Researcher: The target is UPF0235 protein GX455_09535 from Phycisphaerae: MIRSGSEQSDSPALLTVKVVPGSSRTQVAGKLGDMIKIKIAAPPEKGKANECLIDFLSETLGCRRHDIQLVRGQSQPVKQLQIAGLSLETIRQRLGLPNAD

The starting design is an antibody Fv, numbered sequentially along each chain: VH: QVQLVQSGAEVKKPGSSVKVSCKASGDTVSNKYISWVRQAPGQGLEWMGGIVPIFNIINYAPKFQDTVTITADKSTNTVYMEMRSLRSEDTAVYYCASEVSGDDDDSYIGPWGQGTLVTVSS VL: QSALTQPASVSGSPGQSITISCTGTSSDISDLLVVSWYQQHPGKAPKLMIFDDSKRASGVSNRFSGSKSGNTASLTISGLQVEDEADYYCSSLDLINNGDVFGGGTKLTVL

Backbone model:
């Protein structure tokens, strides 16, 4: 059976990002292999960087915050997020990244 | 400080199933990635799967996808691994482990349970 | 992602330094992600020593250091002591299975 968004059910996308230091604003900083580098402009306080990342992705991808779930990497720079309702291809396009052929 | 305490050793017959528990104390693991890793006698570590309890998001290694079920009970801060259709080669020590987490003192720990020996023999 | 290759054994004398390698195999350059190192004494659970390639876990001696270059990670133990005799495992993030992959383990013998 084929499952797609047009049939009202998509598998959630798993996005792997590396949070990198050093920016006055949050932005996509490119790729590192299969990971996406994102600079986070957040206070050093615990949890603030994760909130900033989720806010940035929600805004940039045009999805709701609860559609984004931090699966792994709560306390590490490499994080995995599950994103509902968007394909990985669409996510890459909206993040301004080149196609991965 | 988080500690992971696992259920006791089990002896099983081939074809049966086993359910191992991993209870966290000292802090919640509901938002942390908890892995199950096994080690057969004299062998290395083998990742089986993992779960994030708060989201009930579960990943399995392909080898275990058809025989292993990982679940969590957030109210008791406990994660479970159930393996079905046991074979003698499933004799191993089964570990739970939490992803690395930071503490308010900038101390980082990645705790492992003490291990649960499961012996599968006639 | 490919399996991680470690030497089966290494040995050293007290006071010396030794290095244990961990190499991923892949058709791509971008293989090793978020390397961790674990120490395991006989009959005990693994203990996290190094995470995020080079950061020491709480309570781990500064004699232990980790590094990564290209597709190879290294654990170096300086000032080798008899209690360092153990099995050592590396691990890396496995994006294919959304999990982890472990190396085969290295037995360190202190002579």
């Amino acid at each position: 059976m084929i499952r797609s968004g047009s049939e009202q059910s998509d598998s959630p996308a798993l996005l792997t990002v590396k949070v990198v230091p050093g920016s006055s604003r949050t932005q996509v900083a490119g790729k590192l292999g299969d990971m996406i580098k994102i600079k986070i402009a957040a206070p050093p306080e615990k949890g603030k960087a994760n909130e900033c990342l989720i806010d940035f992705l929600s805004e940039t991808l045009g999805c709701r915050r609860h559609d984004i779930q931090l699966v792994r990497g709560q306390s590490q720079p490499v994080k995995q997020l599950q994103i509902a309702g968007l394909s990985l291809e669409t996510i890459r396009q909206r993040l301004g990244l080149p196609n991965a052929d | 400080q988080v500690q992971l305490v696992q259920s006791g050793a089990e002896v099983k017959k081939p074809g049966s199933s086993v359910k191992v528990s991993c209870k966290a104390s000292g802090d919640t693991v509901s938002n942390k990635y908890i892995s199950w890793v096994r080690q057969a006698p004299g062998q290395g570590l083998e990742w089986m799967g993992g779960i994030v309890p708060i989201f009930n998001i579960i990943n399995y290694a392909p080898k275990f996808q058809d025989t292993v079920t990982i679940t969590a009970d957030k109210s008791t801060n406990t994660v479970y691994m159930e393996m079905r259709s046991l074979r003698s080669e499933d004799t191993a020590v089964y570990y739970c482990a939490s992803e690395v987490s930071g503490d308010d003192d900038d101390s980082y720990i990645g705790p492992w349970g003490q291990g649960t020996l499961v012996t599968v023999s006639s | 992602q490919s399996a991680l290759t470690q030497p089966a054994s290494v040995s050293g004398s007290p006071g010396q330094s030794i290095t244990i390698s961990c190499t991923g195999t892949s058709s791509d350059i971008s293989d090793l992600l978020v390397v961790s190192w674990y120490q395991q004494h006989p009959g005990k659970a693994p203990k996290l020593m190094i995470f995020d390639d080079s950061k020491r876990a709480s309570g781990v001696s500064n004699r232990f250091s980790g590094s990564k270059s290209g597709n190879t990670a290294s654990l170096t133990i300086s000032g080798l002591q008899v209690e360092d005799e153990a099995d050592y495992y590396c691990s890396s993030l496995d994006l294919i299975n959304n999990g982890d992959v472990f190396g085969g383990g290295t037995k360190l013998t202190v002579l």

How does it sit?

Modeller: All structures and binding effects here are computed and would need confirming by experiment. The interface centres on target Arg72, which meets heavy-chain Tyr33 and Glu99 and light-chain Leu93, and forms a salt bridge with light-chain Asp100. CDR-H2 covers target Gln69, Val71 and Gln82, while CDR-L1 reaches target Met35 and Val78.

Researcher: What does heavy-chain Asp103→Glu/light-chain Asn98→Phe do?

Modeller: Asp103 in CDR-H3 grazes target Lys46, and Asn98 in CDR-L3 rests on target Leu14. The pair is predicted to boost binding and becomes the current lead. The antibody repositions, with Phe98 against target Thr16, Arg72, Val78 and Gln80 and its backbone hydrogen-bonded to Arg72. Heavy-chain Glu99 also gains a salt bridge to that arginine. Glu103 holds no stable contact, so the ring probably matters more, though this mutant cannot separate the two.

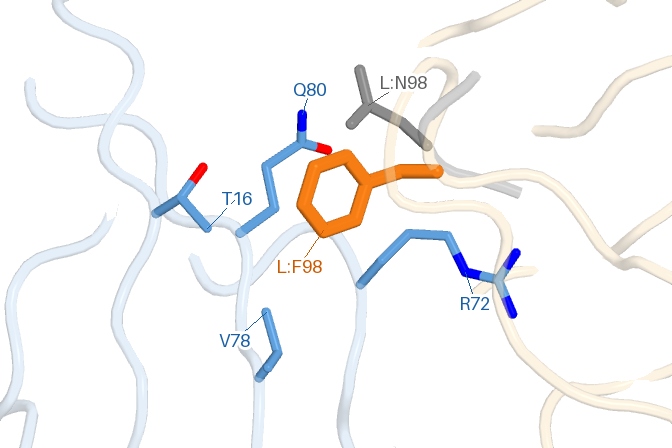
Light-chain Asn98→Phe is overlaid on the new pose, with the old side chain gray, the new one orange and target Thr16, Arg72, Val78 and Gln80 blue. Throughout, dashed lines are the polar contacts of just the one model drawn; a bond that most other predictions lack is treated as absent in the text.

Researcher: And heavy-chain Phe55→Thr?

Modeller: This CDR-H2 ring lies against target Gln69. Threonine is predicted to diminish binding relative to the current lead. It still touches Gln69, but heavy-chain Val52 leaves target Val71, and heavy-chain Glu99 loses its hydrogen bond to the target Gly73 backbone. A hydroxyl may suit this hydrophobic loop poorly.

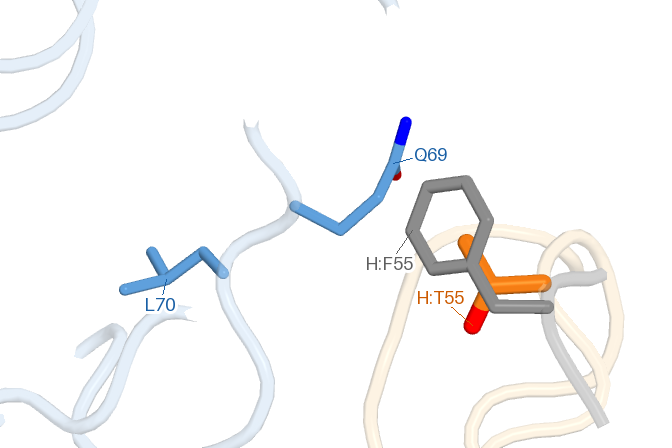
Heavy-chain Phe55→Thr is shown beside target Gln69 and Leu70.

Researcher: What about light-chain Leu33→Thr?

Modeller: In the current lead, this CDR-L1 leucine contacts target Gln76 and Val78. The mutation is predicted to diminish binding sharply. Threonine makes no lasting contact, and neighbouring light-chain Val34 loses its backbone hydrogen bond to target Gln76. The shorter, more polar side chain probably cannot fill leucine's space.

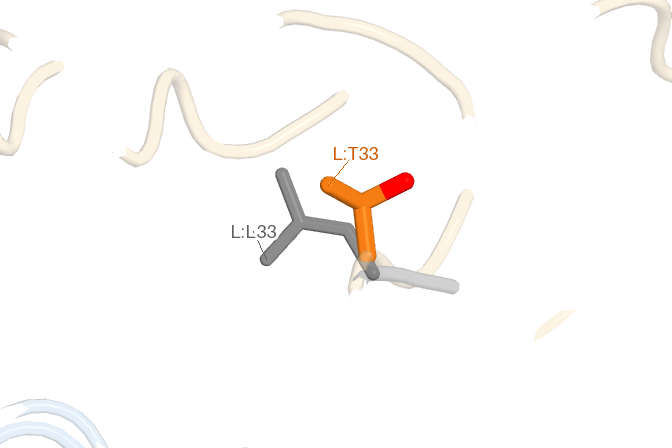
Light-chain Leu33→Thr is shown with the old binder overlaid on the new pose.

Researcher: How does light-chain Leu93→Asp fare?

Modeller: Leu93 in CDR-L3 sits against target Arg72 and Gln76. Aspartate is predicted to diminish binding greatly, and no reliable bound structure emerges. An acid near arginine sounds attractive, but two antibody carboxylates already engage Arg72. Burying another in place of a nonpolar side chain may be costly.

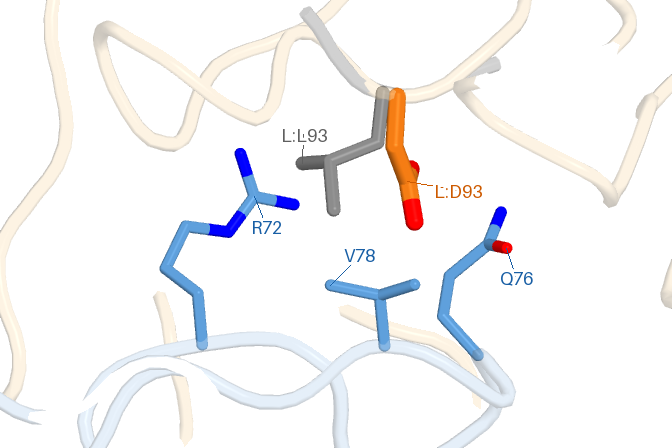
Light-chain Leu93→Asp is placed on the earlier pose, near target Arg72, Gln76 and Val78.

Researcher: And light-chain Asp31→Ile?

Modeller: Asp31 in CDR-L1 only brushes target Lys18. This mutation is predicted to diminish binding. Isoleucine finds no steady partner, the antibody shifts, and heavy-chain Glu99 loses its salt bridge. The aspartate's charge may help orient the antibody even with little direct contact.

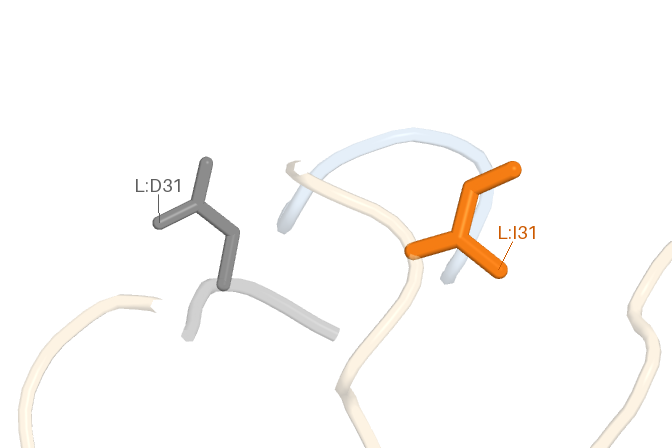
Light-chain Asp31→Ile is shown with the old binder superimposed on the new pose.

Researcher: What happens with heavy-chain Glu99→Tyr/light-chain Leu93→His?

Modeller: Glu99 in CDR-H3 pairs with target Arg72, hydrogen-bonds to the Gly73 backbone and touches Gln74. Leu93 meets target Arg72 and Gln76. Together the mutations are predicted to diminish binding severely, leaving the antibody's placement uncertain. Lost charge pairing or crowding by the rings could be responsible, and neither mutation can be singled out.

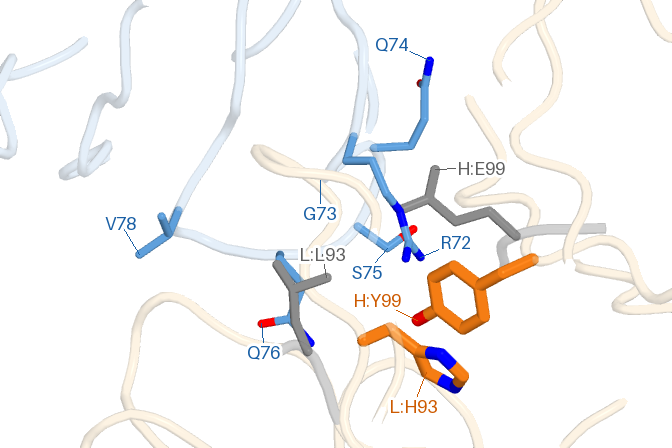
Heavy-chain Glu99→Tyr/light-chain Leu93→His is placed on the earlier pose, by target Arg72 through Gln76 and Val78.

Researcher: What about heavy-chain Phe55→Val?

Modeller: This again replaces the ring on target Gln69. Valine is predicted to boost binding, and the mutant becomes the current lead. Val55 keeps the contact, while heavy-chain Ile54 and the backbone of heavy-chain Asn31 now engage Gln69 too. Heavy-chain Ile57 lets go of it, and light-chain Leu93 leaves target Arg72. A smaller residue may let the loops settle closer, and since similarly sized threonine fares poorly, being nonpolar seems to matter as well.

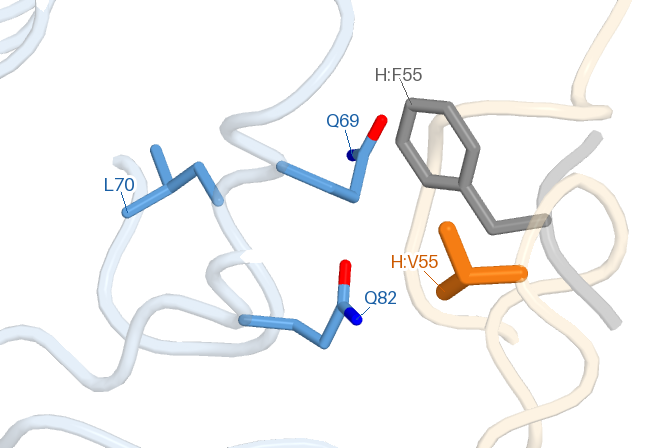
Heavy-chain Phe55→Val is shown with target Gln69, Leu70 and Gln82.

Researcher: And light-chain Phe98→Asn, restoring the starting residue?

Modeller: Phe98 spans target Thr16, Arg72, Val78 and Gln80. Reverting it is predicted to diminish binding substantially. Asparagine returns to target Leu14, the pose moves, and the heavy-chain Glu99 salt bridge disappears. This isolates Phe98 as important, probably because its broad ring anchors the antibody across the target's strands.

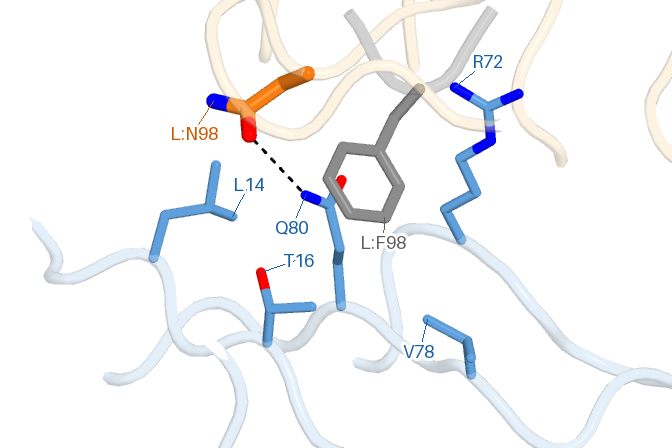
Light-chain Phe98→Asn is shown among target Leu14, Thr16, Arg72, Val78 and Gln80.

Researcher: What does heavy-chain Glu103→Thr do?

Modeller: Glu103 now rests on target Gly47. Predicted binding is essentially unchanged, so the current lead keeps glutamate. Threonine has no persistent contact, while heavy-chain Tyr108 gains a hydrogen bond to the target Lys46 backbone. This edge of the interface seems tolerant.

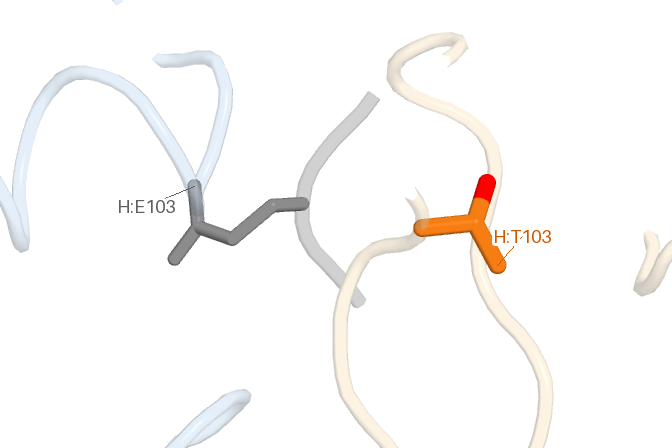
Heavy-chain Glu103→Thr is shown with the old binder overlaid on the new pose.

Researcher: And heavy-chain Glu99→Asp/light-chain Leu93→Lys?

Modeller: Glu99 holds target Arg72 through Gln74, and Leu93 touches target Gln76. The combination is predicted to diminish binding greatly, with no dependable pose. Aspartate may fall short of its partners, or lysine may repel target Arg72, but their effects are entangled.

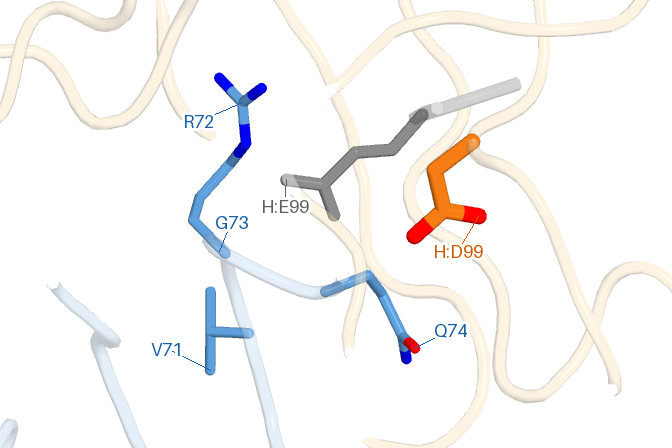
Heavy-chain Glu99→Asp is placed on the earlier pose, beside target Val71 through Gln74.

Researcher: What about heavy-chain Glu99→Gly alone?

Modeller: That removes the side chain linking target Arg72 and Gly73, and is predicted to diminish binding steeply. No convincing complex is available to inspect, but the missing polar bonds and added loop flexibility are plausible causes.

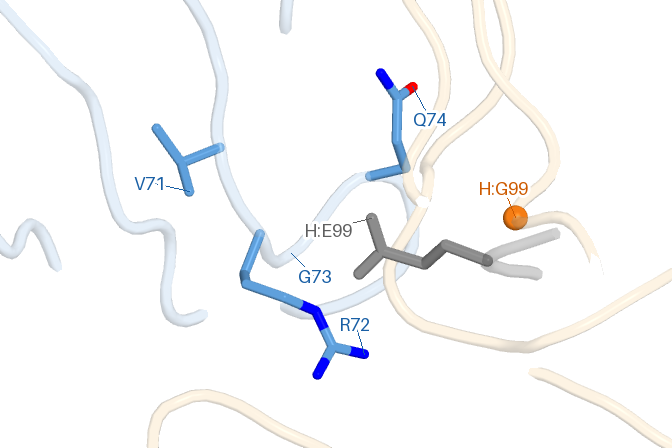
Heavy-chain Glu99→Gly is set on the earlier pose, with target Val71 through Gln74.

Researcher: How does heavy-chain Asp104→Gly/light-chain Leu93→Asn fare?

Modeller: Asp104 in CDR-H3 skims target Gly47, while Leu93 contacts target Gln76. These mutations are predicted to diminish binding by a wide margin. In a shifted pose, Gly104 has no stable contact, Asn93 meets target Gln80, and heavy-chain Glu99 no longer lies against target Arg72. Losing leucine is a likely cause, given the earlier aspartate mutant, although glycine could contribute.

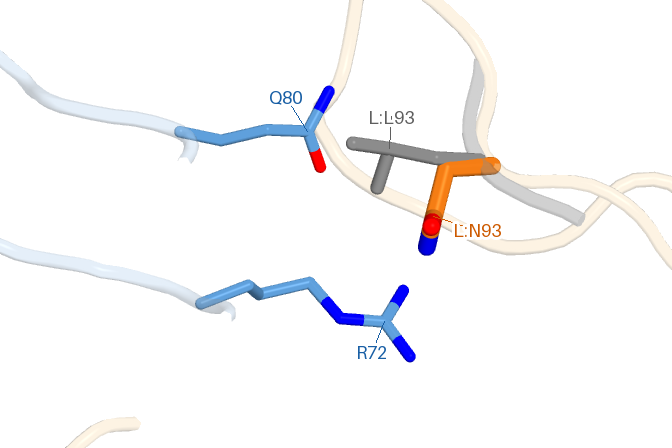
Light-chain Leu93→Asn is overlaid on the new pose, near target Arg72 and Gln80.

Researcher: And heavy-chain Ser101→Arg/light-chain Leu33→Thr?

Modeller: Ser101 in CDR-H3 lightly touches target Gln74 and Ser75, and Leu33 covers target Gln76 and Val78. The pair is predicted to diminish binding strongly. Arg101 remains just as marginal, and Thr33 again loses contact. Since that threonine alone causes a large predicted drop, this says little about the arginine.

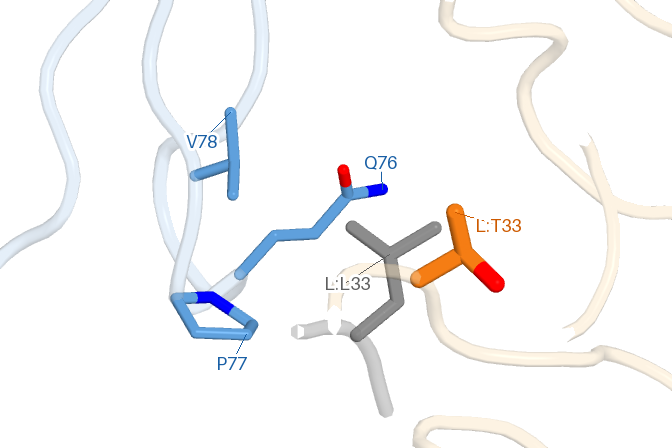
Light-chain Leu33→Thr is shown with target Gln76, Pro77 and Val78.

Researcher: What about light-chain Ser92→Thr/Asp100→Gly?

Modeller: Both are in CDR-L3, where Ser92 scarcely reaches target Gln76 and Asp100 pairs with target Arg72. Changing both is predicted to diminish binding drastically, and the bound arrangement becomes unclear. The lost salt bridge is the likeliest reason, though neither mutation is tested alone.

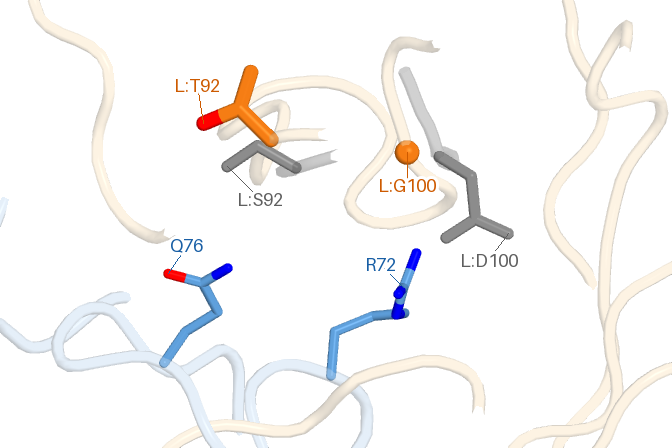
Light-chain Ser92→Thr/Asp100→Gly is placed on the earlier pose, by target Arg72 and Gln76.

Researcher: And heavy-chain Glu99→Ile?

Modeller: Glu99 bonds to target Arg72 and Gly73 and leans on Gln74. Isoleucine is predicted to diminish binding greatly, again without a trustworthy pose. Hydrophobic bulk apparently cannot replace a well-placed carboxylate.

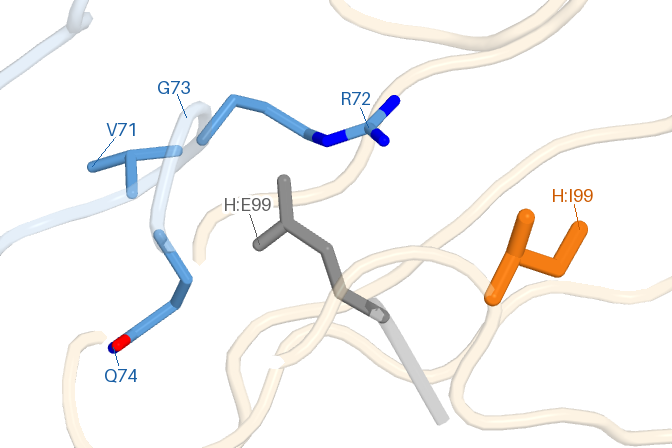
Heavy-chain Glu99→Ile is set on the earlier pose, beside target Val71 through Gln74.

Researcher: Which design is best overall?

Modeller: The one carrying heavy-chain Phe55→Val/Asp103→Glu and light-chain Asn98→Phe. It has a confidently modelled interface and is predicted to bind far better than the start: VH: QVQLVQSGAEVKKPGSSVKVSCKASGDTVSNKYISWVRQAPGQGLEWMGGIVPIVNIINYAPKFQDTVTITADKSTNTVYMEMRSLRSEDTAVYYCASEVSGEDDDSYIGPWGQGTLVTVSS VL: QSALTQPASVSGSPGQSITISCTGTSSDISDLLVVSWYQQHPGKAPKLMIFDDSKRASGVSNRFSGSKSGNTASLTISGLQVEDEADYYCSSLDLINFGDVFGGGTKLTVL

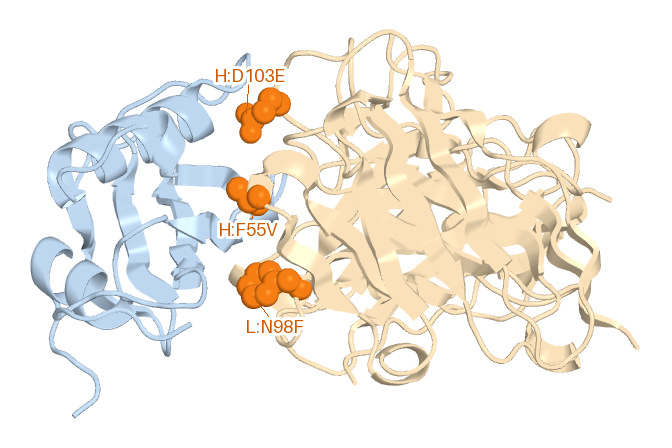
The whole complex shows the target in pale blue, the antibody in pale orange and the side chains changed from the start as orange spheres.

Researcher: So what does this target want from a binder?

Modeller: The predictions favor flanking target Arg72 with glutamate at heavy-chain 99 and, on less direct evidence, aspartate at light-chain 100. They favor phenylalanine at light-chain 98 across the target's strands, leucines at light-chain 33 and 93 by target Gln76, and a compact nonpolar residue at heavy-chain 55 by target Gln69. Light-chain Asp31 seems worth keeping, while heavy-chain 103 has some latitude. They argue against removing the acids around Arg72 or putting polar or charged side chains at those hydrophobic positions.